Nanobody variants against a SnoaL-like protein

The target is a bacterial SnoaL-like domain-containing protein. Its site combines nonpolar side chains on strands, one face of a helix, a pair of acidic residues and a loop containing proline and glycine.

Target sequence: MAIALPKPIADYFAADAAKDADGVARCFSDEAIVRDEGHAYSGRDAIRQWKTASSQKYSYTVEPVAIAMEGDRTVVTGHVAGDFPGSPVDLRYGFTLDGGKIAGLEIVA

Starting nanobody: QLQLVESGGGLVQAGGSMRLSCAASRNTYNDLVGWHRQAPGKQRELVAKILVDSTDYADSVKGRFTISRDNTKNTVYLQMNSLKVEDTAVYYCAAVNPGMTNLYWGQGTQVTVSS

In silico complex, binder last:
Amino acid sequence: MAIALPKPIADYFAADAAKDADGVARCFSDEAIVRDEGHAYSGRDAIRQWKTASSQKYSYTVEPVAIAMEGDRTVVTGHVAGDFPGSPVDLRYGFTLDGGKIAGLEIVA
Amino acid sequence: QLQLVESGGGLVQAGGSMRLSCAASRNTYNDLVGWHRQAPGKQRELVAKILVDSTDYADSVKGRFTISRDNTKNTVYLQMNSLKVEDTAVYYCAAVNPGMTNLYWGQGTQVTVSS
């Protein structure tokens, strides 16, 4: 069952499903930040490399199953299944949107 | 980047209890942390996992094992109660970051349950 997502978020998941790291990066603003492992990946080049690393490491699918607003973040719950240890898992994708682009992303549980 | 060290294994009588510790070199609250075990001649299997406050268990250990954490010590625990000979294995701690870019394993700790 597909849920309705804001366009930049829908584009993010579509590009991710296609293993298109360049497409993922284009969903972000020029100054966007992804936070993972206590590290900040700033800008589209860093974000592309971050996504390339995950796509090369694992084969996984993400099914968006819920969406909610938490403060100024749009939080999408994704059901993630793949060849990583501990699969499957539900993860929370905390997006900050600005000007039709993603300005920030932090993935947590 | 992330170092995991298991401890607390050893010899225990069937029906007994034991607690394993997985000490991490940084906070793993937002990582998918799991305890896995490998008995001789068997594939490594997930035993329990924790992510933030969410926990899940293999059917074979539900009601007997509890995964928990102490974030002030960067440590994840596996409390094992009502131990059976079939629980004998090397127990490994593993972590996967939410971005799915890395996988970390500890060196393992032996648990031997005698009858």
């Amino acid at each position: 069952m597909a849920i309705a997502l804001p366009k930049p978020i829908a584009d993010y998941f579509a590009a991710d499903a296609a293993k298109d790291a360049d497409g993922v990066a284009r969903c972000f603003s020029d100054e966007a930040i992804v936070r993972d492992e206590g590290h900040a990946y700033s800008g589209r080049d860093a974000i592309r490399q971050w996504k390339t690393a995950s796509s090369q490491k694992y084969s996984y699918t993400v099914e968006p199953v819920a969406i909610a607003m938490e403060g100024d973040r749009t939080v999408v719950t994704g059901h993630v299944a793949g060849d990583f240890p501990g699969s499957p898992v539900d993860l929370r994708y905390g997006f900050t949107l600005d000007g039709g682009k993603i300005a920030g992303l932090e993935i947590v549980a | 980047q992330l170092q995991l060290v298991e401890s607390g294994g050893g010899l225990v009588q069937a029906g007994g209890s034991m607690r394993l510790s997985c000490a991490a070199s940084r906070n793993t609250y937002n990582d998918l942390v799991g305890w896995h075990r490998q008995a001789p001649g068997k594939q490594r299997e997930l035993v329990a996992k924790i992510l933030v406050d969410s926990t899940d268990y293999a059917d074979s250990v539900k009601g007997r094992f509890t995964i928990s954490r102490d974030n002030t010590k960067n440590t994840v625990y596996l409390q094992m109660n009502s131990l059976k000979v079939e629980d004998t294995a090397v127990y490994y701690c593993a972590a996967v970051n939410p971005g799915m870019t890395n996988l970390y394993w500890g060196q393992g700790t032996q648990v031997t349950v005698s009858s």

Every structure and outcome here is computed by a prediction model, not measured. Each mutant is built on the template, the best design so far. Edits always refer to the binder, and numbering is sequential along each chain rather than following an antibody scheme.

Problem: Binder Tyr104, in CDR3, hydrogen-bonds to target Glu37. What does Tyr104Ile do?

Solution: The mutant scores below the template and cannot be placed with confidence. Isoleucine has no side-chain donor, so loss of the hydrogen bond is a plausible cause.

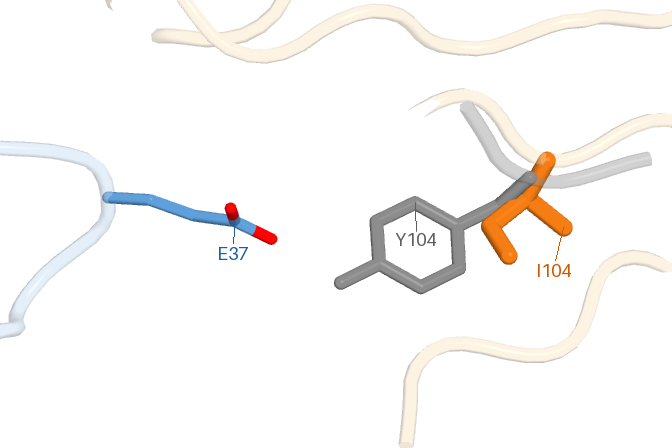
Tyr104Ile beside target Glu37, with the old side chain gray, the new one orange and the target blue. Dashes in these pictures mark polar contacts in a single prediction; only those that persist from model to model count as bonds in the text.

Problem: Binder Leu51 touches target Ala109, binder Asn97 hydrogen-bonds to target Asp36, and binder Asn102 to target Glu37 and Tyr58. How does Leu51Phe + Asn97Tyr + Asn102Arg fare?

Solution: It comes out far behind in the prediction, with no reliable pose. The larger side chains may crowd the site, but no single edit can be blamed.

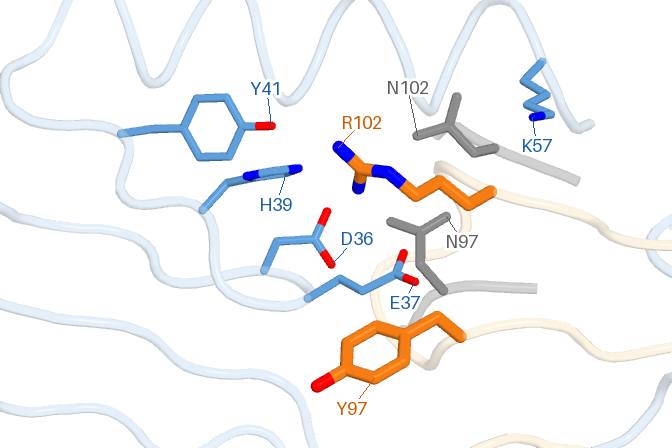
Asn97Tyr + Asn102Arg near target Asp36, Glu37 and Lys57.

Problem: Binder Pro98, in CDR3, rests against target Ile107. What follows from Pro98Leu?

Solution: This is a better predicted binder and becomes the template. Leucine keeps that contact and adds target Leu91 and Val108, probably covering the nonpolar strand surface more fully.

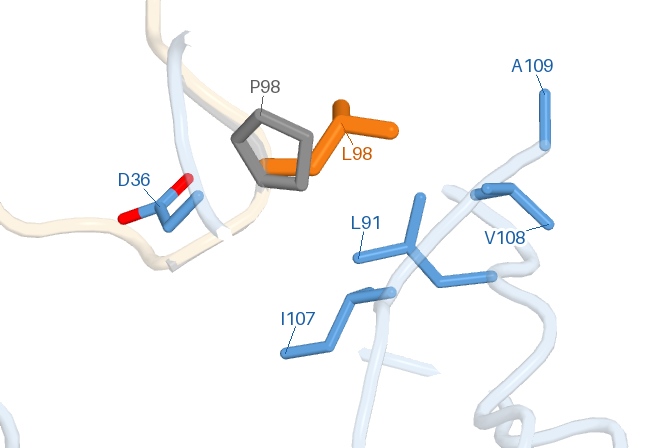
Pro98Leu beside target Leu91, Ile107 and Val108.

Problem: Binder Asn97 bonds to target Asp36, binder Leu98 covers those strands, and binder Met100 meets target Tyr58, Tyr60 and Phe84. What about Asn97Lys + Leu98Trp + Met100Ala?

Solution: It scores far below the template. Its placement is uncertain, and a lost bond, excess bulk or an emptied pocket could each contribute.

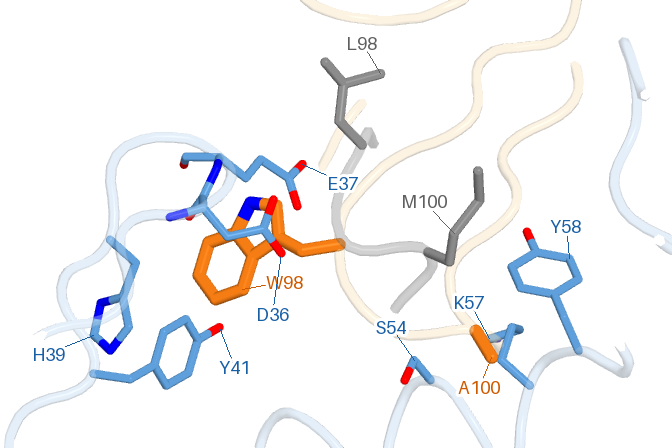
Leu98Trp + Met100Ala laid onto the template's pose, near target Asp36, Glu37 and Tyr58.

Problem: Binder Leu32, in CDR1, contacts target Phe84, Gly86 and Val89. Binder Leu98 lies on the strands, and the backbone of binder Gly99 bonds to target Asp36. How does Leu32Ala + Leu98Pro + Gly99Ser compare?

Solution: The result is a far poorer predicted binder, without a dependable pose. Undoing Pro98Leu probably accounts for part of the drop.

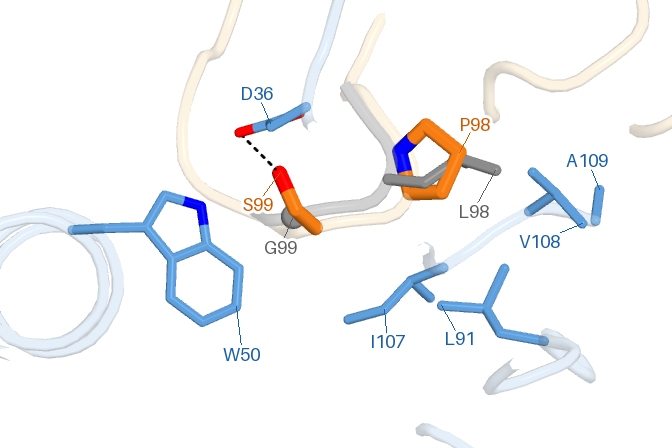
Leu98Pro + Gly99Ser near target Asp36, Trp50 and Ile107.

Problem: What does Leu32Asp alone do, where leucine meets target Phe84, Gly86 and Val89?

Solution: The mutant falls far behind, and the model cannot settle its position. Burying a charge against this nonpolar patch is likely costly.

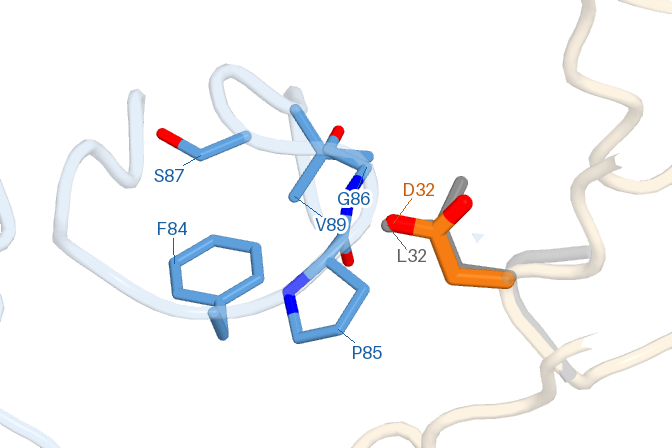
Leu32Asp beside target Phe84, Gly86 and Val89.

Problem: Binder Leu51 touches target Ala109, binder Asn97 bonds to target Asp36, and binder Met100 sits among the target's aromatic rings. Where does Leu51Tyr + Asn97His + Met100Leu rank?

Solution: It scores far below the template. No trustworthy pose emerges to show which edit matters.

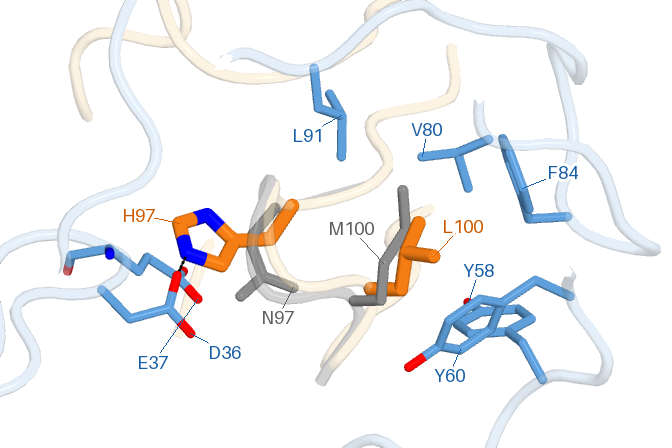
Asn97His + Met100Leu near target Asp36, Tyr58 and Phe84.

Problem: Binder Met100 contacts target Tyr58, Tyr60 and Phe84. What does Met100Leu do by itself?

Solution: It comes out far ahead in the prediction and is carried forward. Leucine meets the same rings, while binder Leu32 loses target Val89, so the contacts do not explain the gain. A branched, less flexible side chain may fit this pocket better. The previous mutant's drop now points to its other edits.

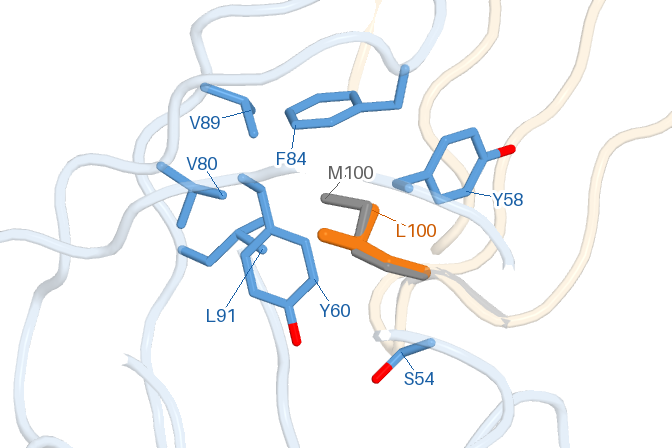
Met100Leu among target Tyr58, Tyr60 and Phe84.

Problem: Binder Asn97 hydrogen-bonds to target Asp36, and binder Asn102 and Tyr104 to target Glu37. What is the effect of Asn97Gly + Asn102His + Tyr104Trp?

Solution: This is a much poorer predicted binder. Histidine still bonds to target Glu37, but glycine and tryptophan only graze it, and binder Arg26 loses its salt bridge there. New backbone bonds to that glutamate apparently cannot compensate.

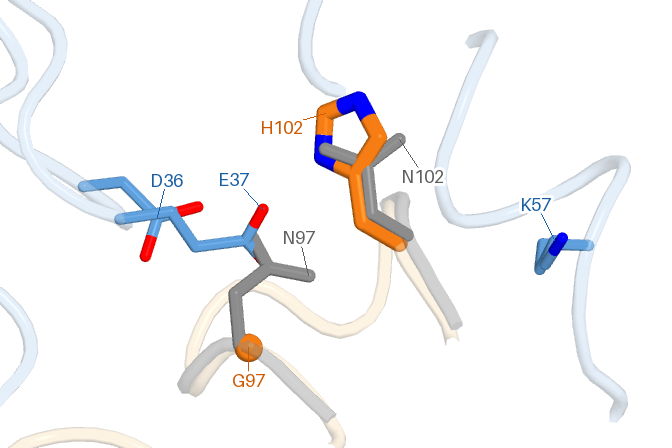
Asn97Gly + Asn102His near target Asp36, Glu37 and Lys57.

Problem: Binder Asn97 bonds to target Asp36 and leans on target Glu37. How does Asn97Tyr fare alone?

Solution: The prediction puts it far behind. Tyrosine touches target Glu37 but loses the hydrogen bond, and binder Asn102 loses its bonds too. A compact polar residue seems necessary to hold this network together.

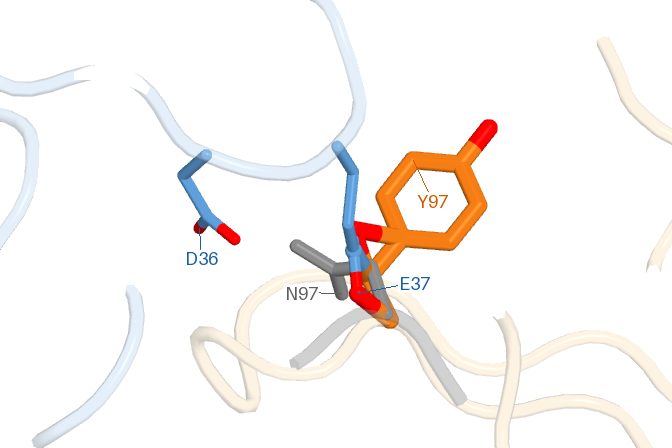
Asn97Tyr beside target Asp36 and Glu37.

Problem: Binder Leu103, in CDR3, lies against target Pro85. What does Leu103Ser change?

Solution: It scores about level, and the template stays. Serine keeps that contact and bonds to target Tyr58, perhaps offsetting losses such as the backbone bond from binder Asn102.

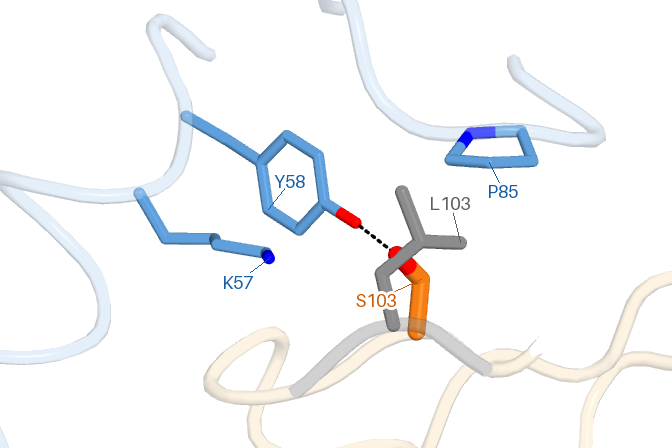
Leu103Ser near target Tyr58 and Pro85.

Problem: What about Leu103Ile, at the same contact with target Pro85?

Solution: The two are roughly tied, so leucine remains. Isoleucine retains target Pro85 and adds packing and a backbone bond with target Tyr58, which binder Val96 stops touching. The position appears tolerant.

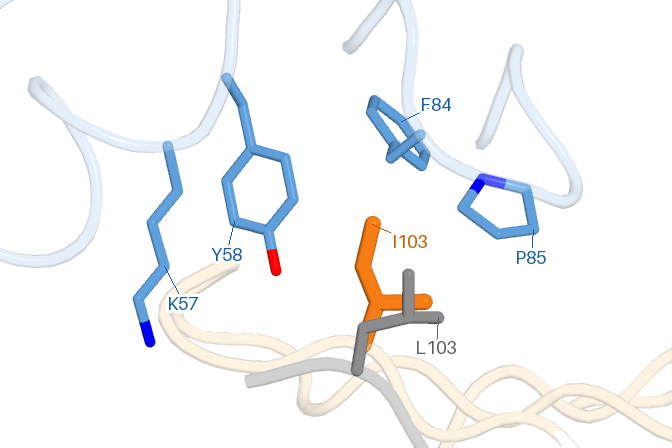
Leu103Ile near target Tyr58, Phe84 and Pro85.

Problem: Binder Leu32 now touches target Phe84 and Gly86. How does Leu32Asn compare?

Solution: It scores far below the template, with no convincing placement. Asparagine is neutral, so the trouble it shares with aspartate is probably lost nonpolar packing rather than charge alone.

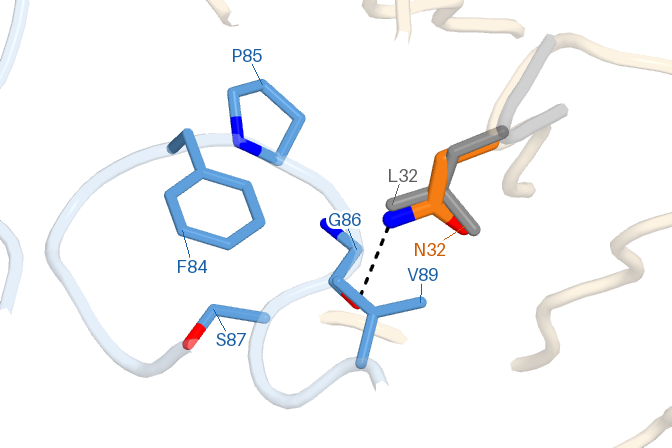
Leu32Asn beside target Phe84, Gly86 and Val89.

Problem: Binder Asp31 has no steady partner, binder Val52 touches target Ala109, and binder Asn102 bonds to target Glu37 and Tyr58. What comes of Asp31Leu + Val52Gly + Asn102Lys?

Solution: The mutant scores above the template and replaces it. Leucine rests on target Glu37, glycine scarcely reaches target Ala109, and lysine keeps only the backbone bond to target Tyr58. Binder Asn30 gains contacts with target Val108 and Ala109. A more positive binder may suit the acidic patch, though no edit is tested alone.

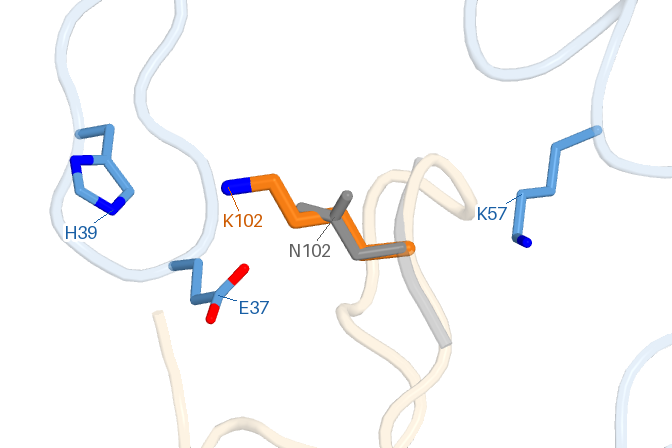
Asn102Lys near target Glu37, His39 and Lys57.

Problem: Binder Leu51, in CDR2, contacts target Ala109. What does Leu51Ile do?

Solution: The prediction hardly moves, and the edit is not kept. Isoleucine touches target Val89 as well as Ala109, suggesting either aliphatic shape serves.

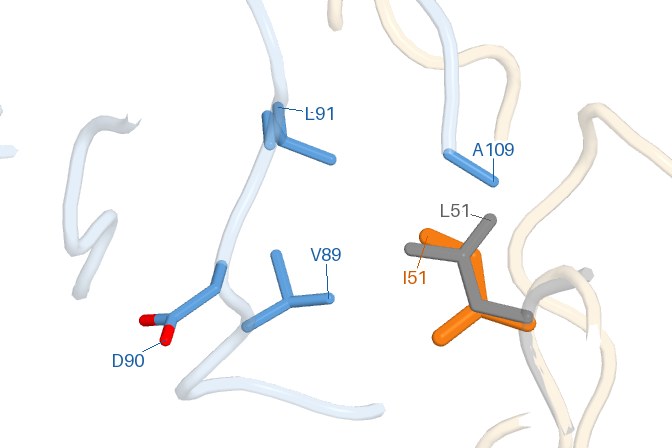
Leu51Ile beside target Val89 and Ala109.

Problem: Binder Lys49, in CDR2, hydrogen-bonds to the backbone of target Gly86 and Pro88. Where does Lys49Gln land?

Solution: It comes out behind. Glutamine holds target Gly86 but not Pro88, so lysine's longer reach and charged tip probably bridge the loop better.

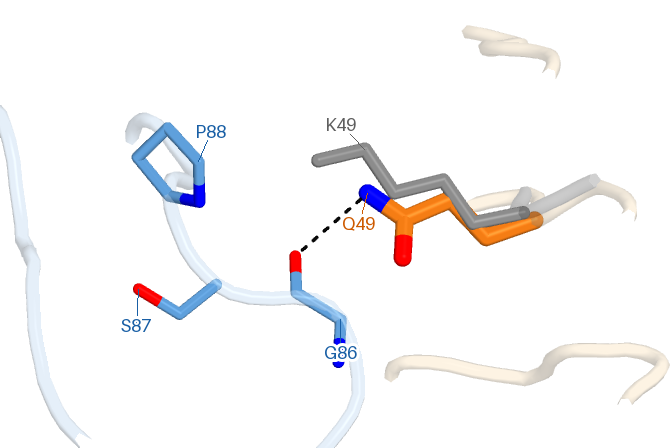
Lys49Gln beside target Gly86, Ser87 and Pro88.

Problem: Binder Leu98 covers target Leu91, Ile107 and Val108, binder Gly99 bonds to target Asp36, and binder Leu103 touches target Pro85. How does Leu98Pro + Gly99Ser + Leu103Ala fare?

Solution: It is a poorer predicted binder. Proline loses target Leu91, serine bonds to target Asp36 and meets target Trp50, and alanine makes only glancing contacts. Given the earlier Pro98Leu result, proline likely contributes.

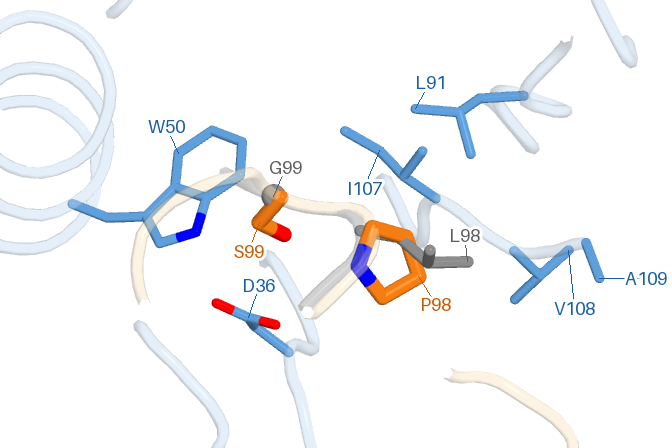
Leu98Pro + Gly99Ser near target Asp36, Trp50 and Leu91.

Problem: Binder Arg26, in CDR1, forms a salt bridge with target Glu37. What happens with Arg26Glu?

Solution: The mutant scores about the same, leaving the template unchanged. Glutamate makes no lasting contact, so the bridge seems to add little.

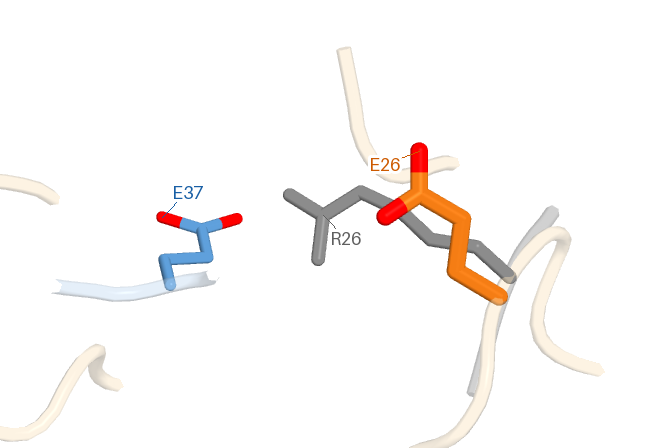
Arg26Glu near target Glu37.

Problem: The backbone of binder Lys102 bonds to target Tyr58. What does Lys102Tyr do?

Solution: It scores below the template. Tyrosine only brushes target His39, Tyr41, Lys57 and Tyr58, the backbone bond disappears, and binder Tyr104 loses its bond to target Glu37. The ring may displace this part of CDR3.

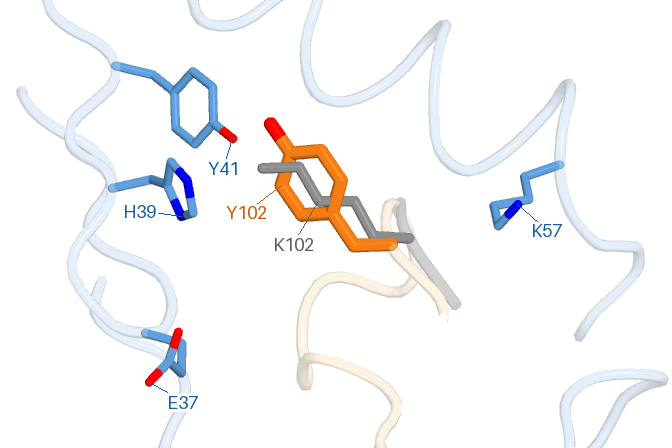
Lys102Tyr near target Glu37, His39, Tyr41 and Lys57.

The best design overall carries Asp31Leu + Val52Gly + Pro98Leu + Met100Leu + Asn102Lys. It comes out far ahead of the start in the prediction, with a confidently modelled interface.

Final sequence: QLQLVESGGGLVQAGGSMRLSCAASRNTYNLLVGWHRQAPGKQRELVAKILGDSTDYADSVKGRFTISRDNTKNTVYLQMNSLKVEDTAVYYCAAVNLGLTKLYWGQGTQVTVSS

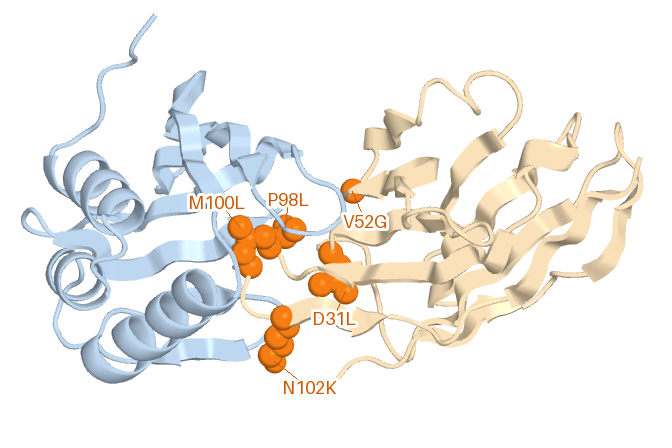
The final complex, with the target pale blue, the binder pale orange and side chains that differ from the start as orange spheres.

Against this target, the predictions favor leucine at three binder positions: 100 among target Tyr58, Tyr60 and Phe84; 98 on target Leu91, Ile107 and Val108; and 32 against target Phe84, Gly86 and Val89. Around them they favor hydrogen bonds from binder Asn97 to target Asp36, binder Tyr104 to target Glu37, and binder Lys49 to the target's loop backbone. Binder Leu31, Gly52 and Lys102 are favored as a set.

The binder tolerates glutamate at 26, isoleucine at 51, and serine or isoleucine at 103. The predictions argue against small polar residues at binder position 32, tyrosine at 97 or 102, proline at 98, methionine at 100, and replacements that give up hydrogen bonds at 49 or 104.